The surface this antibody covers, on an AsnC family transcriptional regulator from Loktanella, is built from helices, loops and a little strand. It mixes acidic and basic side chains with nonpolar ones, among them a leucine, a proline and a phenylalanine.

Target sequence: MTTCVFVQIRCTPGTTYDVADAIALREIHSELYSTSGDFDLLMKAYVPTDRDVGHFINESVAGIKGIERTLTTLTFKAF

Starting antibody Fv: VH: EVQLVESGGGLIQPGGSLRLSCVVSGFNIDSFSLSWIRQAPGKGLEWVSVIVIGGGIYYADSVKGRFTISRDSSQNTLYLQMNSLRAEDTAVYYCARGSRIFDAWGQGTLVTVSS VL: DIQMTQSPSPLSASVGDRVTITCQASQDIDSNVNWYQQKPGKAPKLLIHDAKNRVAGVPSRFSGSGSGTDFTFTISSLQPEDIATYYCQQSSEYPITFGGGTKVEIK

Folding the sequences together gives this model.
Amino acid sequence: MTTCVFVQIRCTPGTTYDVADAIALREIHSELYSTSGDFDLLMKAYVPTDRDVGHFINESVAGIKGIERTLTTLTFKAF
Amino acid sequence: EVQLVESGGGLIQPGGSLRLSCVVSGFNIDSFSLSWIRQAPGKGLEWVSVIVIGGGIYYADSVKGRFTISRDSSQNTLYLQMNSLRAEDTAVYYCARGSRIFDAWGQGTLVTVSS
Amino acid sequence: DIQMTQSPSPLSASVGDRVTITCQASQDIDSNVNWYQQKPGKAPKLLIHDAKNRVAGVPSRFSGSGSGTDFTFTISSLQPEDIATYYCQQSSEYPITFGGGTKVEIK
Repeated sequence: MTTCVFVQIRCTPGTTYDVADAIALREIHSELYSTSGDFDLLMKAYVPTDRDVGHFINESVAGIKGIERTLTTLTFKAF
Repeated sequence: EVQLVESGGGLIQPGGSLRLSCVVSGFNIDSFSLSWIRQAPGKGLEWVSVIVIGGGIYYADSVKGRFTISRDSSQNTLYLQMNSLRAEDTAVYYCARGSRIFDAWGQGTLVTVSS
Repeated sequence: DIQMTQSPSPLSASVGDRVTITCQASQDIDSNVNWYQQKPGKAPKLLIHDAKNRVAGVPSRFSGSGSGTDFTFTISSLQPEDIATYYCQQSSEYPITFGGGTKVEIK
């Protein structure tokens, strides 16, 4: 069983496509978009319910060069 | 550095059993999908099994019911329990990181099934 | 099951030649194809994922293209170290399947 989260990712200037490719290789996301504003990427992902969400996301992106910060939003209900 | 190291291969008679191990390092085994892929001598690659993030498990039809994939998170180890082995199971067995894109591979362990 | 038909096999070419390997899927798989290089006695190495995306560190002479059922892998100028067997692999559905391989040799 999994829970849906959205992760906003801020990338070092010039690295956004490299970060997106690294995420794709790790098979983390169900959806991944470039975005405007304070963050560069928006990722939709499913985290196993028996795992700490913050720890899981951090481990999943560990070692990817160019990630400056992430902001994870939990979801509770789809409409 | 991402590493995957297989072990447990050897010579076995038809009908026998072997357990393969794959010790991983450089990543958390629970945060990635992991697969077994095999290659018969002089032949191409054949996908065998996967354990996906969240615990979903899939097998190739040729091994379903005979092989069991599992993992031990505390040991960072992936396993393949192979029962009722047949001559056509003779291959080098690779563990690989991924479920659809295999971006890191071990060097393989040879399983030979022969009378 | 999705069959991946790979050609040519084998292939001989000279250093500096443009080498083209094709892979045909038995059904539409969008861009869900990956390409691997395998040198004798070694594990496969991922070169291209999702039809076109070169893995970091892979030389720019390697490229991929295609969508739907027809996919192409190209080495723009063959080097001696490129002697290997190349495999396509569909990632659209289980069971995951590979092409039969193309052994590339220097003539």

All structures and binding outcomes here come from prediction, and none has been measured. Numbering runs sequentially along each chain and follows no antibody scheme. Antibody residues are marked heavy or light, and unmarked residues belong to the target.

At the start, CDR-H1 hydrogen bonds to E59 through heavy N28 and heavy S31, makes a backbone hydrogen bond between heavy D30 and R51, and rests heavy F32 against R26. In CDR-H2, heavy I53 lies on P48 and F56. CDR-H3 holds E27 with backbone hydrogen bonds from heavy S99, R100 and I101, while heavy R97 sits near the similarly charged R26. Light H49, a framework residue, bonds to D21 and leans on L25. Each candidate is made from, and compared with, the working design, the best one so far.

The first candidate, heavy D30M/F32Y/G98N, ranks lower than the start. It cannot be placed reliably on the target, so only the old contacts can guide us. The mutations alter the partners of R51 and R26 and add a side chain where a glycine grazed E27. Any of these could be responsible.

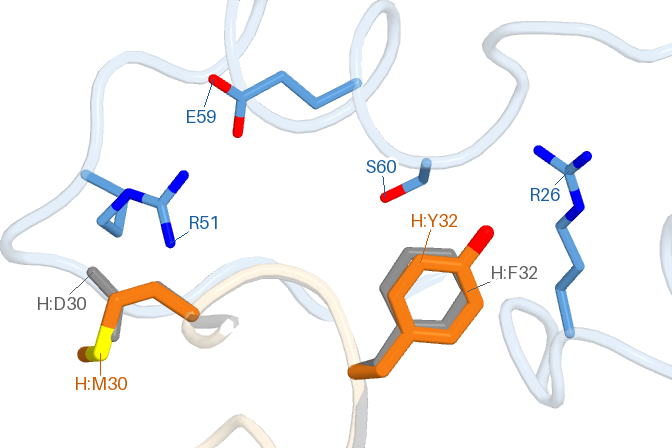
Heavy F32Y and D30M laid onto the earlier pose near R26, R51, E59 and S60, with old side chains gray, new ones orange and target residues blue. Dashes in these pictures mark polar contacts in a single prediction; the discussion ignores those that don't recur across predictions.

Heavy I53W is predicted to bind more weakly. The isoleucine lay against P48 and F56, and with tryptophan no dependable pose emerges. Both side chains suit nonpolar surroundings, so the likelier problem is the size and shape of the indole ring.

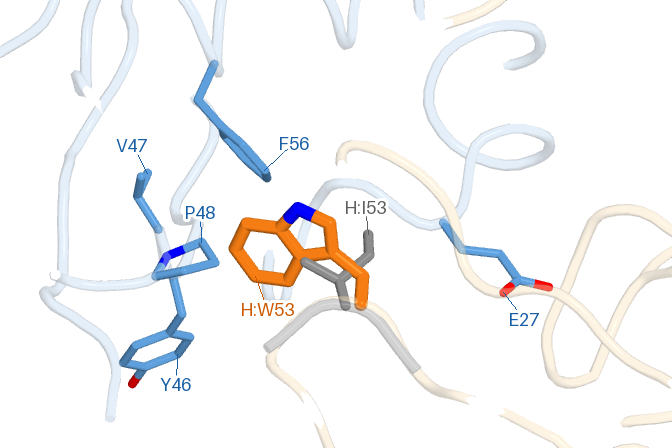
Heavy I53W laid onto the earlier pose, beside Y46, P48 and F56.

Heavy I53F with light N53K is predicted to be neutral and is not kept. The phenylalanine stays on F56 but trades P48 for the target's I28 and S60, while heavy N28 loses its packing on E59 and heavy D30 its bond to R51. Gains and losses may cancel. In CDR-L2, light position 53 only brushes D21 with either residue.

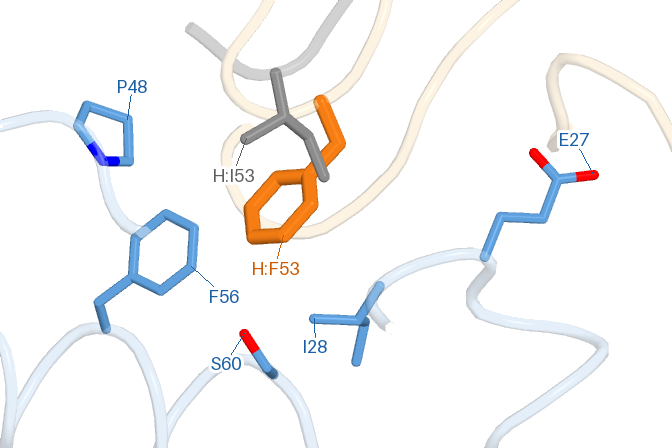
Heavy I53F among target residues I28, P48, F56 and S60.

Heavy S31N ranks about level with the working design, which stays unchanged. Serine bonded only to E59, whereas asparagine also bonds to R51 and lies against F56, E59 and S60. The added contacts bring no evident gain, a reminder that a busier interface need not rank higher.

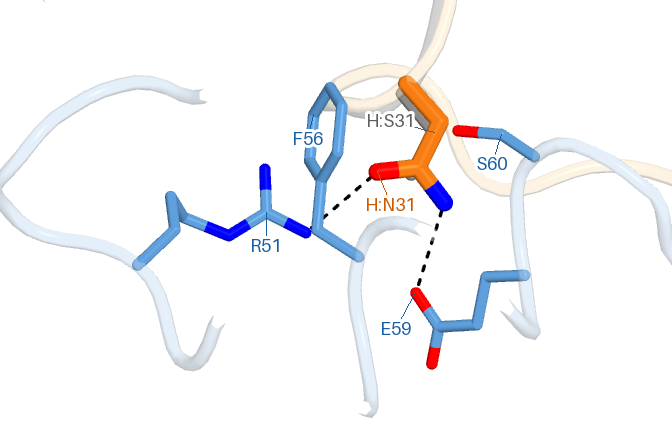
Heavy S31N with R51, F56, E59 and S60.

The calculation disfavors heavy N28K/R100H. Heavy N28 had bonded to E59 and heavy R100 to E27. Lysine near a glutamate sounds attractive, but there is no trustworthy pose in which to check that idea, and the effects of the two mutations cannot be separated.

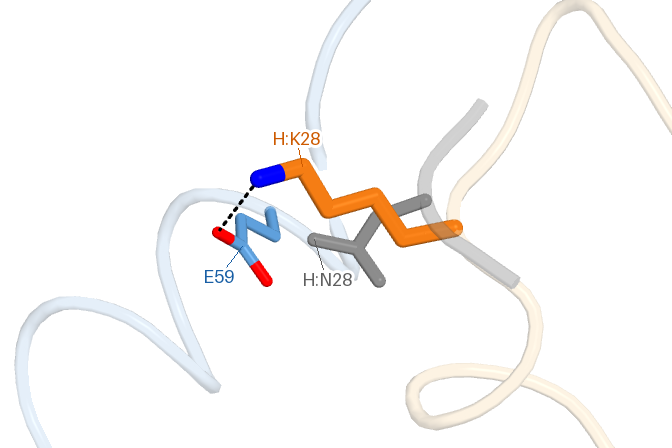
Heavy N28K beside E59.

Heavy N28D with light H49P is expected to be a weaker binder. Its position on the target is uncertain, though chemistry suggests two costs. Aspartate brings a negative charge toward E59, and proline cannot supply the side-chain hydrogen bond that histidine made to D21.

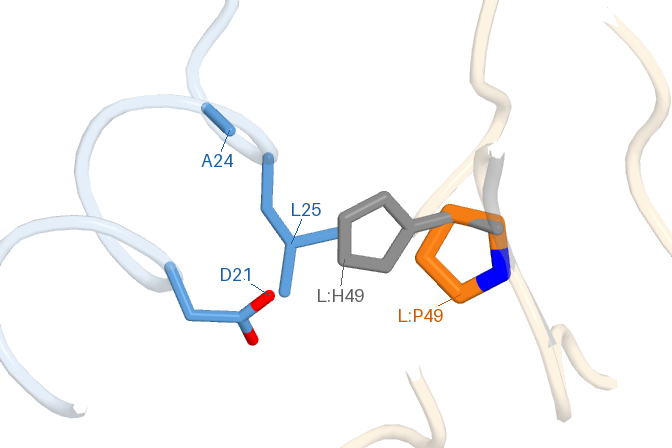
Light H49P laid onto the earlier pose, near D21, A24 and L25.

Heavy D30L/G54S is predicted to be deleterious, and no convincing complex is found. Leucine removes a negative charge near R51, while serine adds bulk where glycine skimmed P48. Glycine also permits unusual backbone angles, which CDR-H2 might need here.

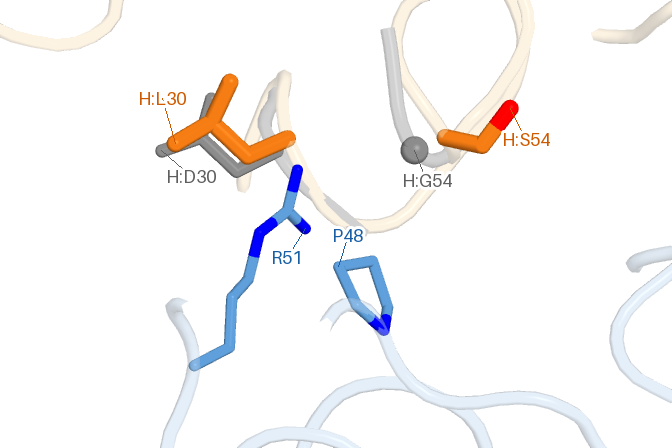
Heavy D30L and G54S with P48 and R51.

Heavy N28T/S33V ranks lower. Threonine may be too short to keep the asparagine's bond to E59, and valine puts a nonpolar group where serine just reached the charged E27. Without a reliable pose, both explanations are guesses.

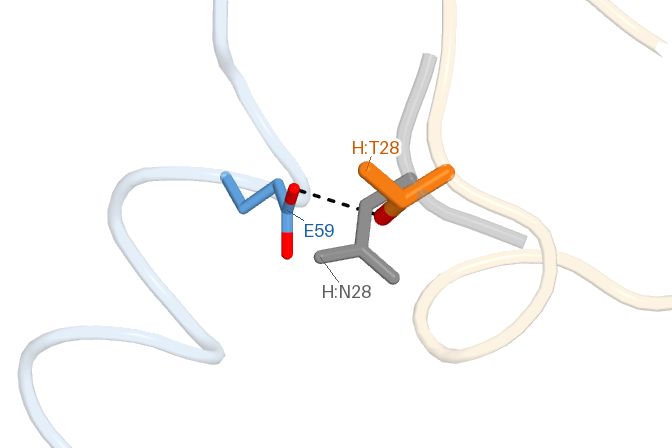
Heavy N28T next to E59.

Heavy R100K leaves predicted binding about the same and is not adopted. Lysine keeps both the positive charge and the backbone hydrogen bond to E27. Because that bond does not use the arginine's side chain, tolerance of a close substitute makes sense.

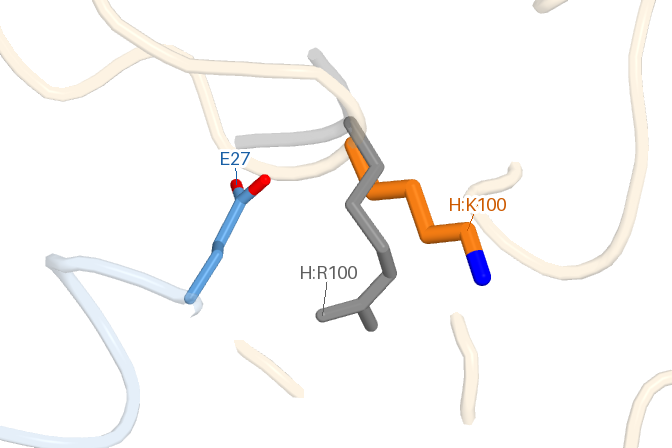
Heavy R100K alongside E27.

Heavy S33N is predicted to bind more tightly and becomes the working design. Where serine hardly met E27, the longer asparagine forms a hydrogen bond to it. An amide is a good donor to a carboxylate, and CDR-H1 now helps hold a residue that CDR-H3 already grips. As the only mutation, it can take the credit.

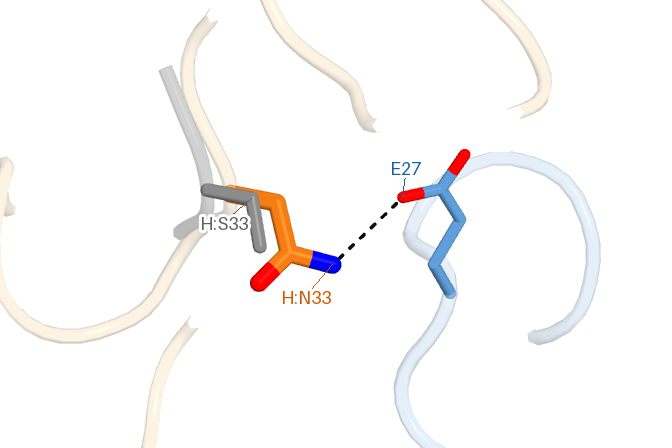
Heavy S33N with E27.

Heavy D30Y/S31G/N33E is strongly disfavored by the calculation. No pose is dependable, but all three old residues made hydrogen bonds, to R51, E59 and E27 respectively. Tyrosine removes the charge near R51, glycine removes a hydroxyl, and glutamate replaces the new donor with a charge that should repel E27.

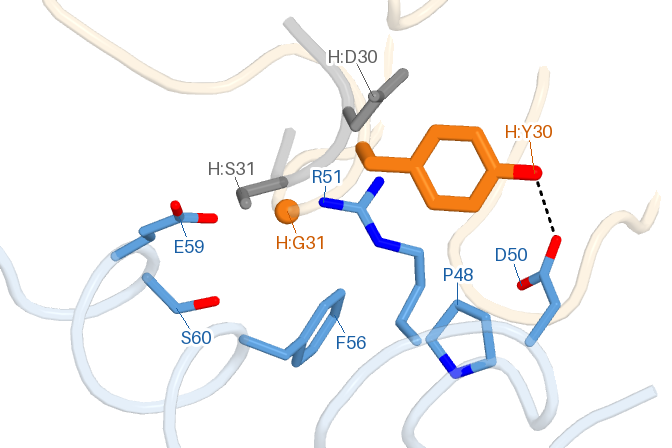
Heavy D30Y and S31G near R51, F56, E59 and S60.

Heavy S31N/S99E ranks far higher, and both mutations are carried forward. Heavy position 31 switches its hydrogen bond from E59 to R51. Heavy E99 keeps the backbone bond to E27 but loses the one made by serine's side chain. These contacts do not explain so large a gain. Heavy S31N was neutral alone, which hints at a role for the glutamate or the combination, although that comparison came before heavy N33 was present.

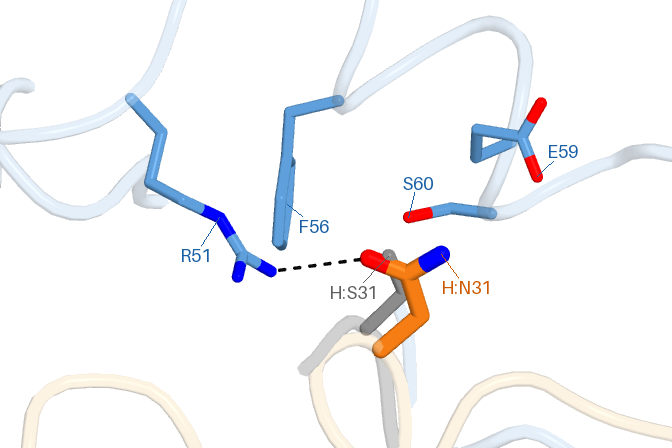
Heavy S31N amid R51, F56, E59 and S60.

Heavy F32W/N33G/I101F is expected to be a much weaker binder. It has no reliable placement on the target. Glycine discards the amide that bonded to E27, while larger aromatic groups arrive beside R26 and in the CDR-H3 stretch that holds E27. A lost bond and crowding could both contribute.

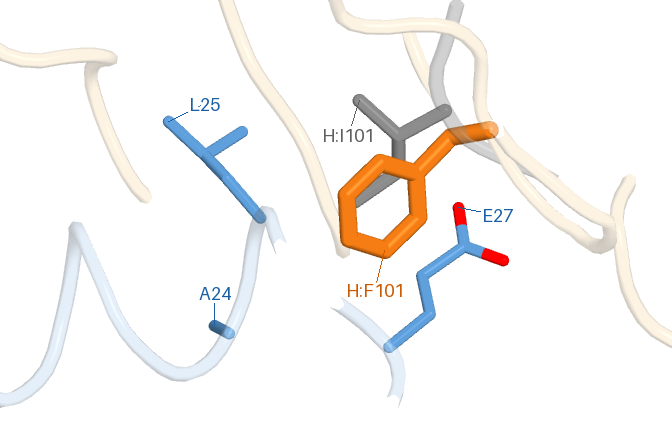
Heavy I101F by A24, L25 and E27.

Heavy D30I/I53F is predicted to bind more weakly. Locally the contacts grow: heavy I30 keeps its backbone bond and packs against R51, and heavy F53 adds the target's I28 and a backbone bond to R51. Elsewhere, however, heavy N33 loses its bond to E27, and like charges approach, heavy R71 to R51 and heavy E99 to E27. The cost may therefore lie away from the mutated sites.

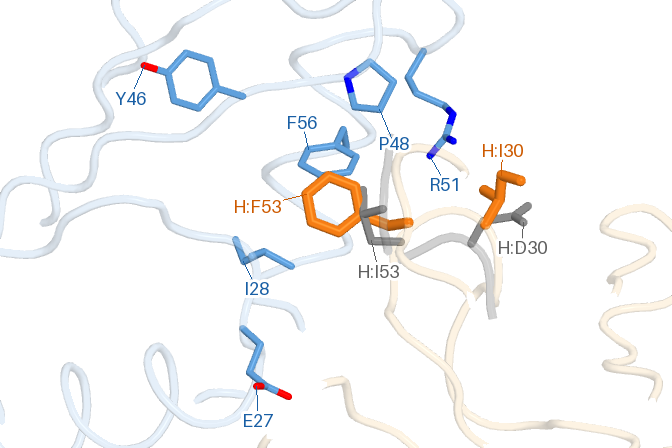
Heavy I53F and D30I with target residues E27, I28, P48, R51 and F56.

Heavy I101L/D103S is favored by the calculation and joins the working design. In CDR-H3, leucine preserves the backbone bond to E27 and now nestles against both L25 and E27. Aspartate scarcely reached L25, whereas serine packs against it and bonds to its backbone. Covering this nonpolar side chain, with one less charge beside it, plausibly outweighs the same two like-charge approaches seen in the previous candidate, which appear here too.

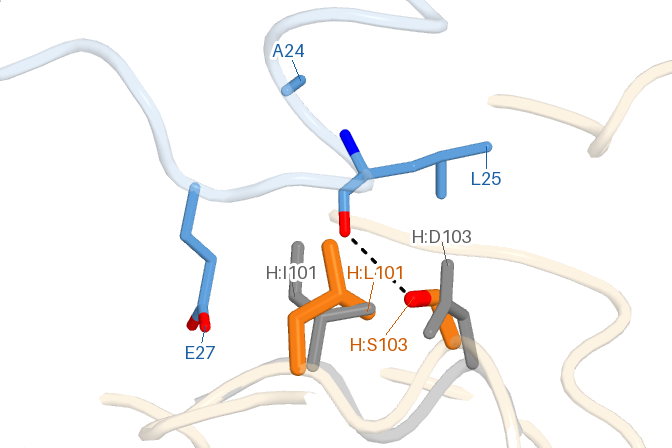
Heavy I101L and D103S around A24, L25 and E27.

Heavy N28K/N31T with light H49Y is predicted to be beneficial, and all three are retained. Lysine lies against E59 instead of hydrogen bonding to it. Heavy N31 had by now bonded to both R51 and E59; threonine keeps the R51 bond and extends its packing from F56 to E59 and S60. Light Y49 preserves the D21 bond, and its ring covers A24 as well as L25. Heavy D30 also gains a salt bridge with R51, which is no longer close to heavy R71. A closer fit and better charge pairing may both help, but no single mutation can be credited.

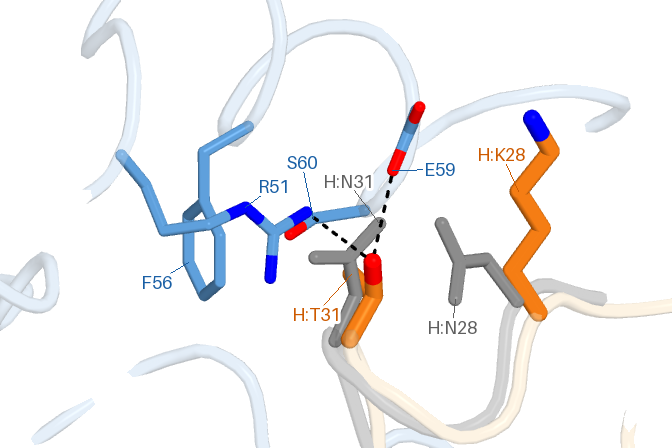
Heavy N31T and N28K with R51, F56, E59 and S60.

Heavy F32I/I53N with light Y49I ranks far lower. Heavy I32 makes no lasting contact where the ring met R26 and S60, and the polar heavy N53 only skims Y46, P48 and F56. Light I49 keeps L25 but gives up D21 and A24. The hydrogen bonds from heavy D30 and heavy T31 to R51 also disappear, and heavy K28 comes near that arginine. Heavy F27 and heavy R97 settle against R26, apparently without making up for such widespread losses.

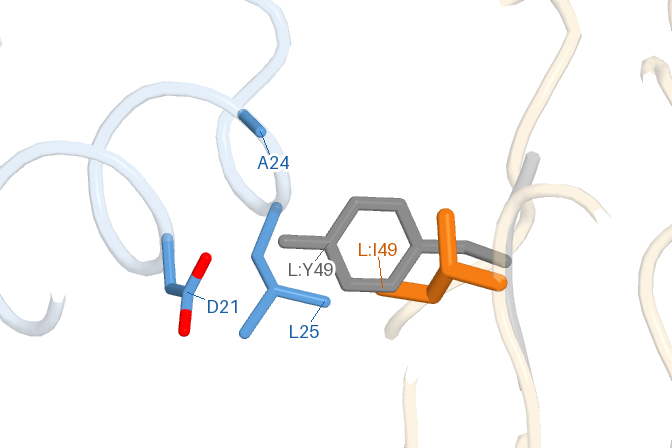
Light Y49I near D21, A24 and L25.

Heavy I53F with light N53K, tried again on the present working design, is disfavored by the calculation. Phenylalanine contacts P48 and F56 just as isoleucine does, and light position 53 has no stable contact either way, so the contacts leave the drop unexplained. The same pair was neutral earlier, which shows that a predicted effect depends on the surrounding sequence.

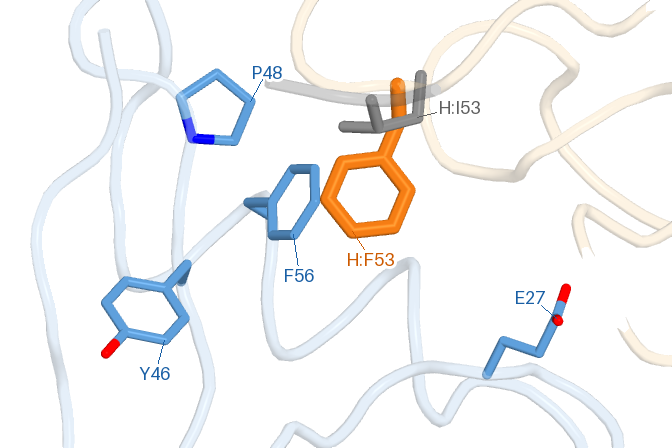
Heavy I53F beside E27, Y46, P48 and F56.

The best design overall carries heavy N28K/S31T/S33N/S99E/I101L/D103S and light H49Y. It ranks far higher than the start, and its interface is predicted with confidence.

Final sequence: VH: EVQLVESGGGLIQPGGSLRLSCVVSGFKIDTFNLSWIRQAPGKGLEWVSVIVIGGGIYYADSVKGRFTISRDSSQNTLYLQMNSLRAEDTAVYYCARGERLFSAWGQGTLVTVSS VL: DIQMTQSPSPLSASVGDRVTITCQASQDIDSNVNWYQQKPGKAPKLLIYDAKNRVAGVPSRFSGSGSGTDFTFTISSLQPEDIATYYCQQSSEYPITFGGGTKVEIK

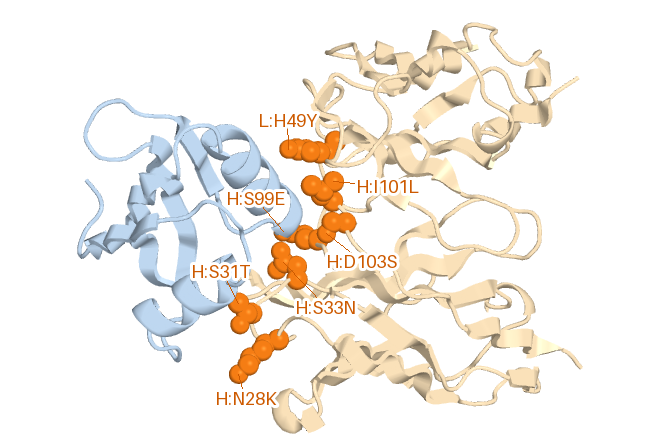
The whole final complex, with the target pale blue, the antibody pale orange and the side chains that differ from the start as orange spheres.

The predictions favor a binder that surrounds E27 with hydrogen bonds, from the backbone of heavy positions 99 to 101 and from asparagine at heavy 33, the one gain traced to a single mutation. Heavy 100 accepts arginine or lysine, and glutamate at heavy 99 belongs to a strongly favored pair for reasons that remain unclear. Around L25, they favor close packing by leucine at heavy 101 and a small neutral hydrogen bonder at heavy 103, together with a polar ring at light 49 that also reaches D21.

Across the rest of the site, the favored arrangement meets R51 with aspartate at heavy 30 and a compact polar residue at heavy 31, while lysine at heavy 28 lies along E59. Phenylalanine at heavy 32 rests on R26, and isoleucine at heavy 53 covers P48 and F56. Most of these preferences come from combined mutations and are best read as a set. The predictions argue against aromatic bulk at heavy 53 and, less directly, against a polar residue there, replacing heavy D30 or heavy F32, removing the ring at light 49, or giving up the hydrogen bond from heavy 33 to E27.